Client: A bulky tryptophan sits among leucines and valines on a helix of my target, a PCI domain-containing protein from flowering plants. I have a helical minibinder of 70 residues to set against it.

Target sequence: MTDIDPSVYASYYWVSSQYHKFRQEFADFYRSALLYLAYTSVASLSESFKLDLAFDLSLSALLGDNIYNFGELLAHPIITSLLGTRVEWLYHILQAFNSGDLARYQELCHVHNAALRAQPALVENEKKLSEKINILCLMEIIFSRPSEDRTIPLKVIAERTKLPIEDVEHLLMKSLSVHLIEGTIDQVEGTVHVSWVQPRVLGIPQIKSLRDRLDNWVGKVQTAWLSIEAETPDLVAA

Starting binder: SMSLKEIVKELAEELIQIIEDDKDYFSQDNLRDFLSEAHQRKEAIDNTDDDEELKKILIGLVRLQRRVAQ

This is the structural model for those sequences.
């Protein structure tokens, strides 16, 4: 793909991100804004623009449905804009989510209570945040075990998440339903057998690379189809 | 200039490679379903020289790509 200026992609994804921000569609904003940054030089952006965008990306990552990989954002140069500012606590919350560190998240909520309560989106979505960090904690518990030793007592999960057993079962069912893990719950033995857990280390370069390759592939198909139509113009277009 | 069969085969192989290169992105169920369909369509290419059949296979690959991209 050599015929489309990267600035056209950047403009498209910026407009898309602003549409999703207006509609409070956190996950769609997050993905669109990261794609915008993939086609933009961060060095060319003003400091205030970078800070505002880093803040919005951080909130959207935390609040976005089905966003469980935070390493991509934490590795991005844009996120350093939070450091040394009044919103640096947001960077530390992202780190806690990235590592599935429930205790650290709880500590940060206590230390920065006033700042967190000043953010209506976080206050209104406190239950969603709690569920997400519990899922990430669960994934870390599972991931830290060897693949041949992933029959885990529900009691171990309950102790690590500080949840009653019935809430652990709900957490596991939620994680299975969103396809972050594959496995079976044995309620008689009080265990879960996990056959697969989604790797949390996939970053923005891999997501961008996959999407770019799929888009480029579609472009190749379109080019091939037009060549076929030019040779045999009575054929049905796809 | 390549023949239609050669073009469709290269596109099928590239789509398979894209899926395999990022296999960790997909759940086990989705990965199995995507690769099974992609390989089935690739084998169909080898079994035909009919341009109309090759176009149908290409449309099938595009529909698969849309599901992979979701």
């Amino acid at each position: 793909m050599t015929d489309i200026d990267p600035s056209v992609y950047a403009s498209y994804y910026w407009v898309s991100s602003q549409y999703h921000k207006f509609r409070q569609e956190f996950a769609d904003f997050y993905r669109s804004a990261l794609l915008y940054l993939a086609y933009t030089s961060v060095a060319s952006l003003s400091e205030s623009f970078k800070l505002d965008l880093a803040f919005d990306l951080s909130l959207s990552a935390l609040l976005g449905d089905n966003i469980y990989n935070f390493g991509e954002l934490l590795a991005h140069p844009i996120i350093t804009s939070l450091l040394g500012t009044r919103v640096e606590w947001l960077y530390h919350i992202l780190q806690a989510f990235n590592s599935g560190d429930l205790a650290r998240y709880q500590e940060l909520c206590h230390v920065h209570n006033a700042a967190l309560r000043a953010q209506p989106a976080l206050v209104e979505n406190e239950k969603k945040l709690s569920e997400k960090i519990n899922i990430l904690c669960l994934m870390e518990i599972i991931f830290s075990r060897p693949s041949e030793d992933r029959t885990i007592p529900l009691k171990v999960i309950a102790e690590r998440t500080k949840l009653p057993i019935e809430d652990v079962e709900h957490l596991l069912m939620k994680s299975l339903s969103v396809h972050l893990i594959e496995g079976t719950i044995d309620q008689v033995e009080g265990t879960v057998h996990v056959s697969w857990v989604q790797p949390r280390v996939l970053g923005i370069p891999q997501i961008k690379s996959l999407r770019d390759r799929l888009d480029n592939w579609v472009g190749k198909v379109q080019t091939a189809w037009l060549s076929i139509e030019a040779e045999t113009p009575d054929l049905v277009a796809a | 200039s390549m023949s239609l069969k050669e073009i469709v085969k290269e596109l099928a192989e590239e789509l398979i490679q894209i899926i395999e290169d990022d296999k960790d992105y997909f759940s086990q169920d989705n990965l199995r379903d995507f690769l099974s369909e992609a390989h089935q369509r690739k084998e169909a290419i080898d079994n035909t020289d009919d341009d109309e059949e090759l176009k149908k296979i290409l449309i099938g690959l595009v529909r698969l790509q849309r599901r992979v991209a979701q």

Consultant: Bear in mind that nothing here is measured: every structure and every effect on binding is a model's prediction. We compare each mutant with the parent sequence, meaning the best design so far.

Client: Take binder Leu11 to Thr with Asp22 to Tyr, both in the first helix. The start has no reliable pose, so neither has known contacts.

Consultant: The calculation favors neither sequence, and the parent stays. The mutant cannot be placed with confidence either, so there are no contacts to interpret.

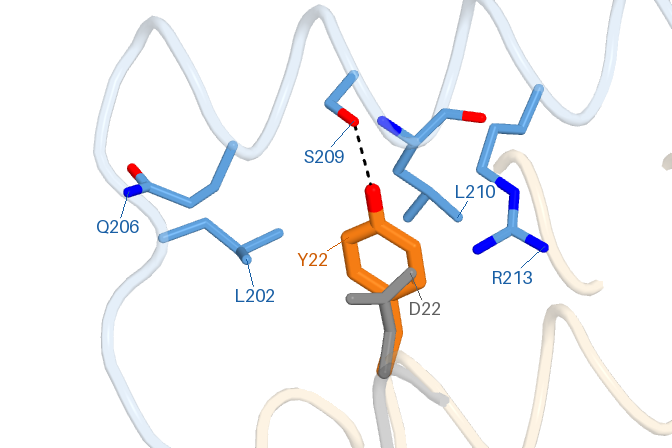
Asp22 to Tyr near target Leu210 and Arg213, with the old binder overlaid on the new pose; the old side chain is gray, the new one orange and the target's residues blue. Dashes in these pictures mark polar contacts in a single prediction; the text follows the consensus of the predictions, so the two can differ.

Client: What about Leu4 to Phe with Glu10 to Ala, in the same helix of that unplaced binder?

Consultant: This pair is favored by the calculation and becomes the parent sequence. A pose emerges, with Phe4 against target Ala224 and Ile228, while Ala10 has no steady partner. The ring plausibly covers that nonpolar patch well, but the edits come together and share the credit.

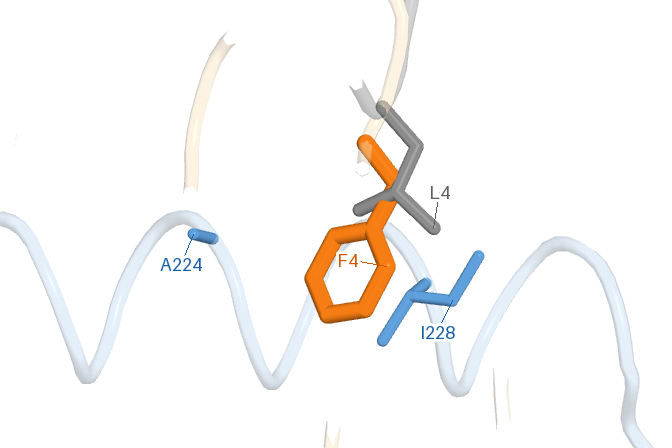
Leu4 to Phe beside target Ala224 and Ile228.

Client: Gln65 to Glu, in the third helix? The glutamine lies on target Leu214, Trp217 and Val218, and hydrogen-bonds to the backbone of Leu214.

Consultant: It is about level by the score, so we keep Gln. Glutamate loses the hydrogen bond but packs on the same residues, which suggests that the stem matters more than that bond.

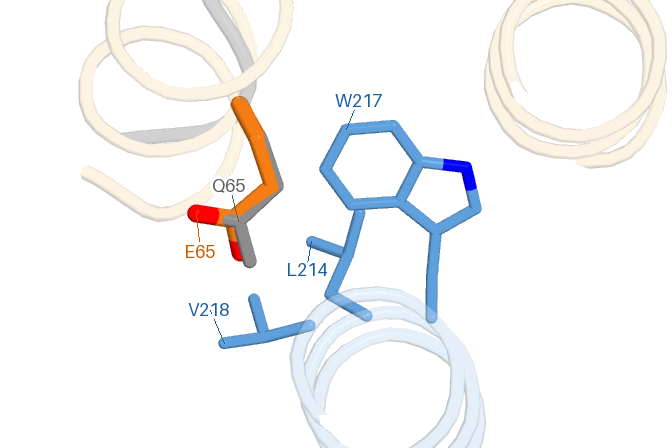
Gln65 to Glu by target Leu214, Trp217 and Val218, with the old binder overlaid on the new pose.

Client: Suppose Gln65 to Glu comes with Phe4 to Leu, Ser27 to Lys and Gln28 to Tyr. Phe4 covers target Ala224 and Ile228, Ser27 in the loop rests on target Trp196, and Gln28 in the second helix grazes Glu182, Ser195 and Trp196.

Consultant: The combination is computed to be unfavorable, and we drop it. Leu4 reaches only Ile228, Lys27 and Tyr28 find no steady partner, and Glu65 keeps its packing. Since Glu65 alone is neutral, suspicion falls on the other three, without singling one out.

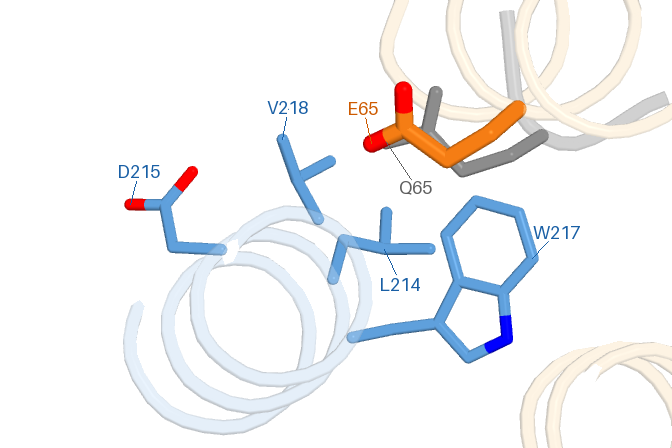
Gln65 to Glu with target Leu214, Asp215, Trp217 and Val218.

Client: Consider Asp22 to Asn, Lys23 to Tyr, Ser27 to Gln and Gln65 to Lys. Asp22 touches target Leu210, Lys23 has no steady contact, and Ser27 and Gln65 sit as before.

Consultant: The mutant is superior by the score, and all four edits carry forward. The pose shifts, and Tyr23 settles against target Tyr30, Arg31, Leu34 and Leu35. Binder Glu20 gains packing on target Tyr13 and Leu35, plus a hydrogen bond to Tyr13. Asn22 stays on Leu210, Gln27 brushes Glu72, and Lys65 keeps the packing without the backbone bond. The tyrosine's new foothold is a tempting explanation, though this mutant does not isolate it.

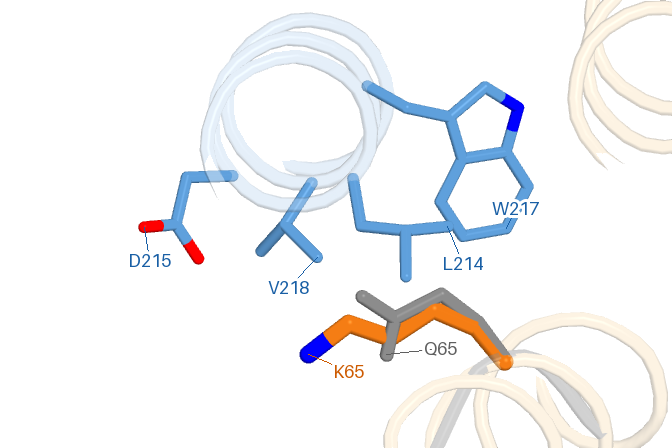
Gln65 to Lys by target Leu214, Trp217 and Val218, with the old binder overlaid on the new pose.

Client: Asp46 to Glu, in the second helix? The aspartate has no steady contact with the target.

Consultant: The computed effect is neutral, and the parent stands. Glutamate finds no partner either, although binder Phe26 picks up target Leu210. A longer acid seems to offer little here.

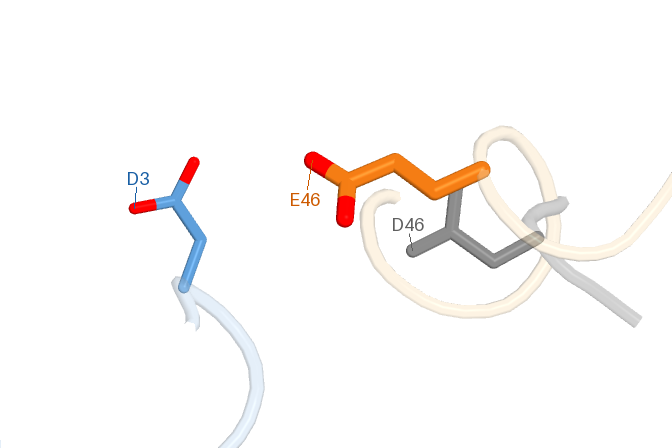
Asp46 to Glu near target Asp3.

Client: And Ile59 to Met, where the third helix meets target Trp225?

Consultant: The score hardly separates them, so Ile stays. Methionine lies on the same tryptophan, which apparently accepts either a branched or a flexible nonpolar neighbor.

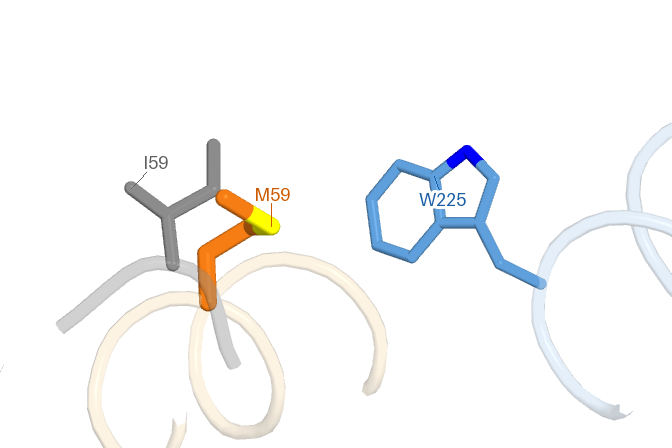
Ile59 to Met beside target Trp225.

Client: Lys65 lies across target Leu214, Trp217 and Val218. What does Lys65 to Leu do?

Consultant: It is disfavored by the calculation, and Lys remains. Leucine misses Val218, and the pose shifts. Binder Tyr23 and Asp24 gain contacts, including a salt bridge from Asp24 to target Arg150, but Glu20 leaves target Tyr13 and Glu14 stops packing on target Lys220. Gln, Glu and Lys all span this patch, so I infer that reach counts for more than greasiness.

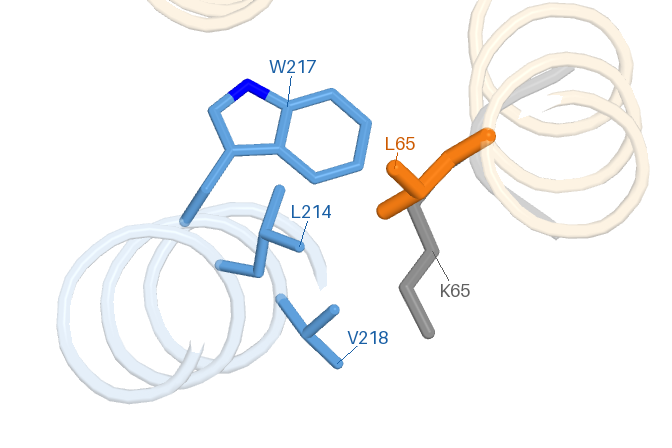
Lys65 to Leu by target Leu214, Trp217 and Val218, with the old binder overlaid on the new pose.

Client: How about Tyr23 to Glu with Asp24 to Ser? Tyr23 sits on target Tyr30, Arg31, Leu34 and Leu35, while Asp24 only skims Glu72 and Leu202.

Consultant: That mutant is inferior by the score and is set aside. Glu23 holds nothing steadily, the pose moves, and binder Glu20 loses target Tyr13 and Leu35. Ser24 makes a backbone hydrogen bond to target Arg200. An acid is probably a poor substitute for a ring on that largely nonpolar patch, though either edit could contribute.

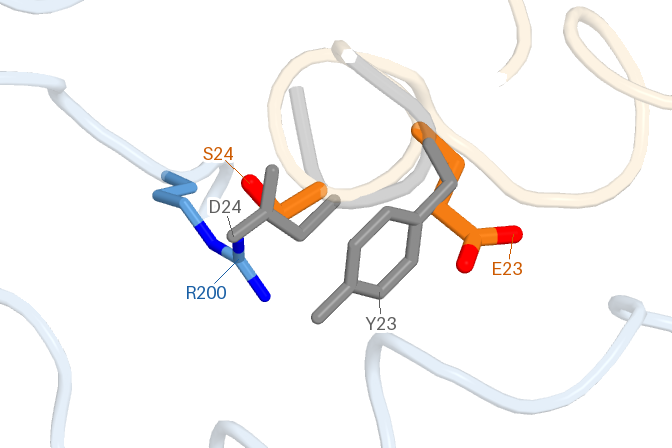
Tyr23 to Glu and Asp24 to Ser, with target Arg200 and the old binder overlaid on the new pose.

Client: Take Phe4 to Leu, Tyr23 to His, Val62 to Ala and Lys65 to Gln. Val62, in the third helix, packs on target Trp217 and Val221, and the others have the partners already described.

Consultant: The calculation strongly disfavors this set, so none is kept. Leu4 loses Ala224, His23 has no steady contact, and Ala62 scarcely reaches Trp217, while Gln65 retains its packing. The binder shifts toward target Trp196 and Pro199, and its Glu20 again loses its partners. Shrinking several packing residues at once likely costs too much, but I cannot apportion the blame.

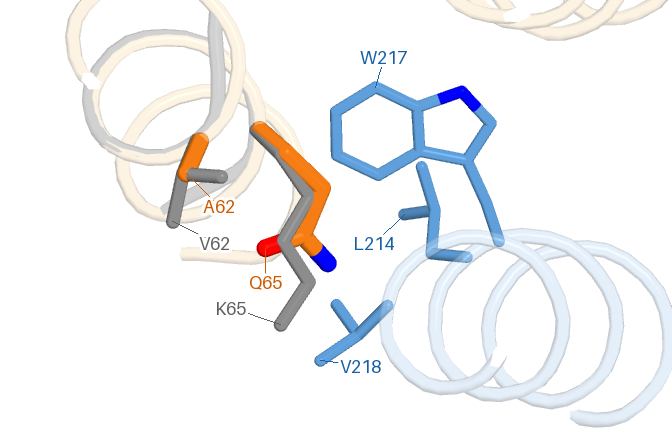
Lys65 to Gln and Val62 to Ala by target Leu214, Trp217 and Val218, with the old binder overlaid on the new pose.

Client: What of Tyr23 to Pro alone, on that patch from target Tyr30 to Leu35?

Consultant: Proline is computed to be unfavorable, and Tyr stays. It touches target Arg31 and Leu35 but misses Tyr30 and Leu34. Binder Arg32 also loses target Ala38, and binder Val62 loses Val221. The small ring presumably cannot cover the patch, and it may disturb the helix too.

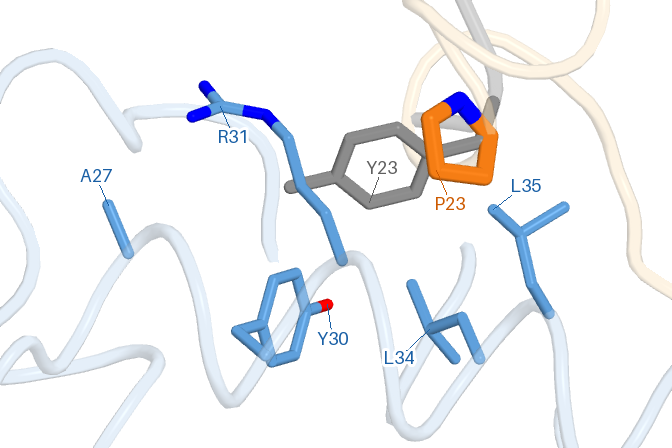
Tyr23 to Pro with target Tyr30, Arg31, Leu34 and Leu35.

Client: Gln27 to Ser restores the starting residue in the loop. The glutamine only brushes target Glu72.

Consultant: The calculation favors it, giving us a new parent sequence. Serine brushes Glu72 just as lightly, so the contacts do not explain the gain.

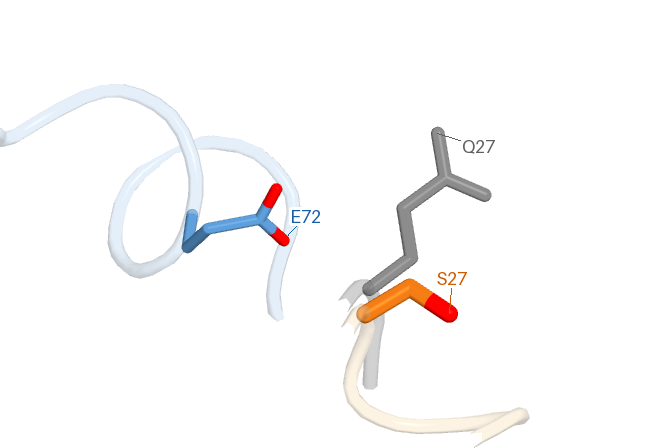
Gln27 to Ser near target Glu72.

Client: Glu14 to Asp with Lys55 to Trp? Glu14, in the first helix, packs on target Trp217 and Lys220 and forms a salt bridge with that lysine. Lys55, in the third, lies along target Trp225 and Ile228.

Consultant: By the score this is far inferior, and both are discarded. Asp14 keeps the salt bridge and Trp217 but no longer packs on Lys220. Trp55 adds target Val236, yet binder Leu58 and Ile59 lose Trp225, and Phe4 loses Ala224. The large ring may crowd out its neighbors, although the shorter acid could share responsibility.

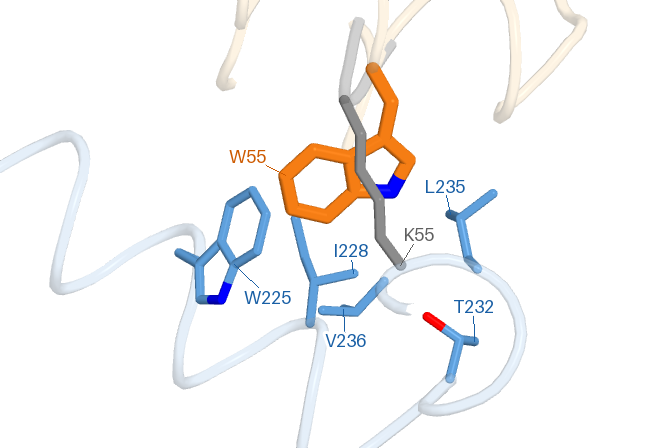
Lys55 to Trp with target Trp225, Ile228 and Val236.

Client: Does Asp46 to Glu behave differently in the present parent? The aspartate still has no steady partner.

Consultant: Again the calculation shows no real preference, and Asp stays. Glutamate still makes no lasting contact, which fits a position at the margin of the interface.

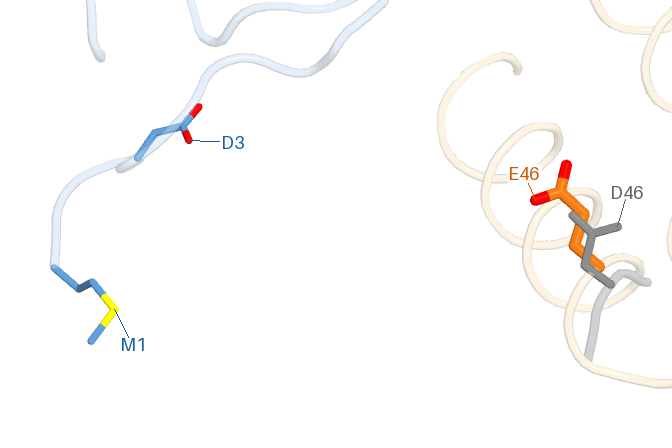
Asp46 to Glu near target Met1 and Asp3.

Client: Consider Ile16 to His, Leu31 to Lys, Asn47 to Glu and Lys65 to Tyr. Ile16, in the first helix, grazes target Tyr39. In the second, Leu31 packs on target Ala38 and Asn47 skims Asp3. Lys65 spans its usual patch.

Consultant: These are computed to be highly unfavorable together, and the parent stands. No reliable pose remains, so I have no new contacts to read. Making two nonpolar residues polar might upset the fold or the interface, but no single edit can be blamed.

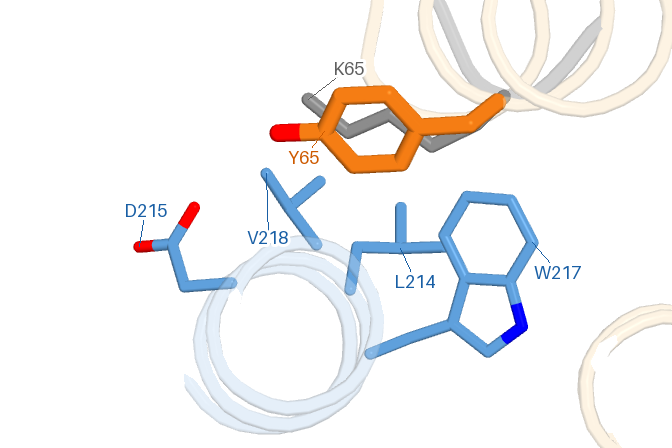
Lys65 to Tyr by target Leu214, Trp217 and Val218, with the mutant overlaid on the parent's pose.

Client: And Tyr23 to Val, against target Tyr30, Arg31, Leu34 and Leu35?

Consultant: Valine is heavily disfavored by the calculation, so we retain Tyr. It keeps three of those partners but misses Tyr30, and binder Asp21 loses its salt bridge to target Arg31. Every replacement for this tyrosine misses Tyr30, suggesting that the large ring's reach matters. The contacts do not explain why valine costs more than proline.

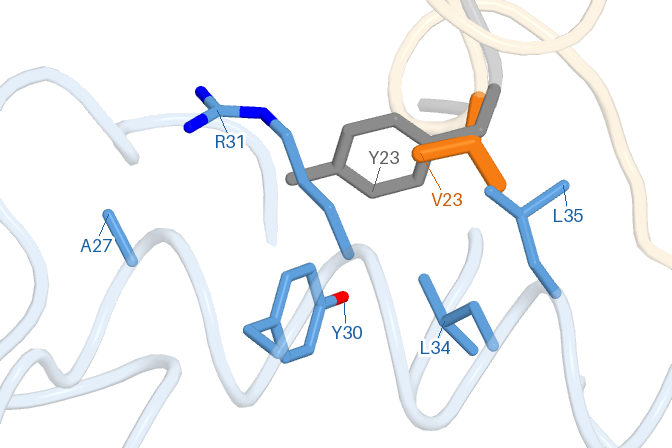
Tyr23 to Val with target Tyr30, Arg31, Leu34 and Leu35.

Client: What about Gln28 to Tyr by itself? In this parent the glutamine packs on target His76.

Consultant: It is computed to be favorable, and we adopt it. Tyr28 packs on target Leu37, Val42, His76 and Pro77, and hydrogen-bonds to the backbones of Leu37 and Val42. That apparently outweighs binder Arg32 losing its bond to Leu37 and binder Glu43 losing its packing on target Asp3. Tyr28 has no partner in the earlier mutant with four edits, so its value seems to depend on the pose and surrounding sequence.

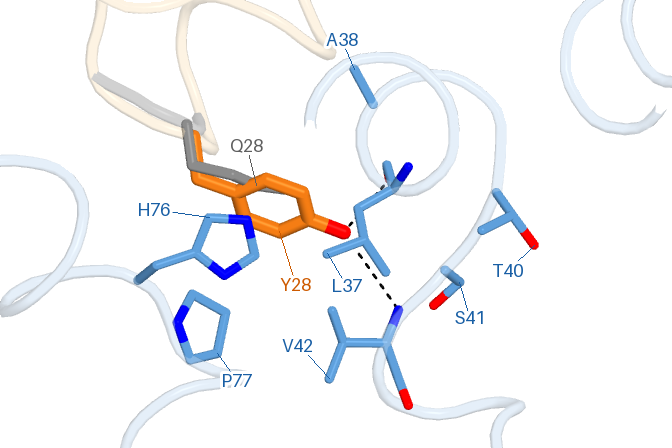
Gln28 to Tyr with target Leu37, Val42, His76 and Pro77.

Client: Which design comes out best overall?

Consultant: That one, which is far superior to the start by the score and has a confidently predicted interface. It carries Leu4 to Phe, Glu10 to Ala, Asp22 to Asn, Lys23 to Tyr, Gln28 to Tyr and Gln65 to Lys.

Final binder: SMSFKEIVKALAEELIQIIEDNYDYFSYDNLRDFLSEAHQRKEAIDNTDDDEELKKILIGLVRLKRRVAQ

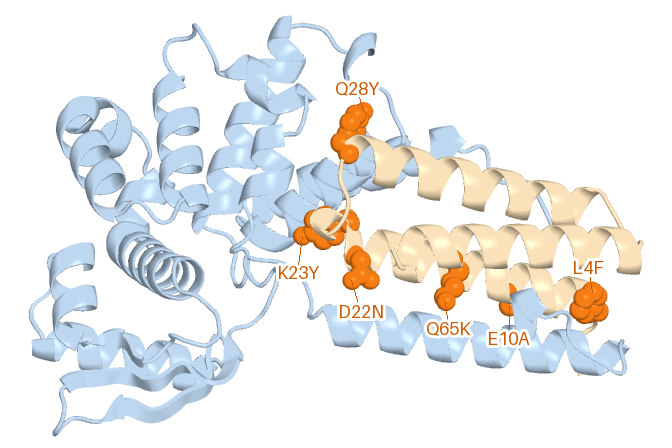
The final complex, with the target pale blue, the binder pale orange and the side chains that differ from the start as orange spheres.

Client: So what does this target want from a binder?

Consultant: The predictions favor covering two surfaces. One is the helix bearing target Trp217 and Trp225, met by nonpolar binder residues including Phe4, Leu11, Ile18, Leu58, Ile59 and Val62, with Met tolerated at 59. Long, polar-tipped chains border it: binder Glu14 pairs with target Lys220, Lys55 pairs with target Glu229, and Lys65 stretches from target Leu214 to Val218.

On the other surface, they favor tyrosines at binder positions 23 and 28, the first reaching target Tyr30 and the second offering both a ring and hydrogen bonds around target Leu37 and Val42. Binder Glu20 and Asp21 support these by engaging target Tyr13 and Arg31. In the loop, Ser is preferred to Gln at 27, while Asp and Glu serve equally at 46.

The predictions argue against a small residue at 23 or leucine at 65. Less certainly, because those edits come in groups, they warn against shrinking positions 4, 14 and 62, putting a bulky ring at 55, or placing a charge at 23 or 31.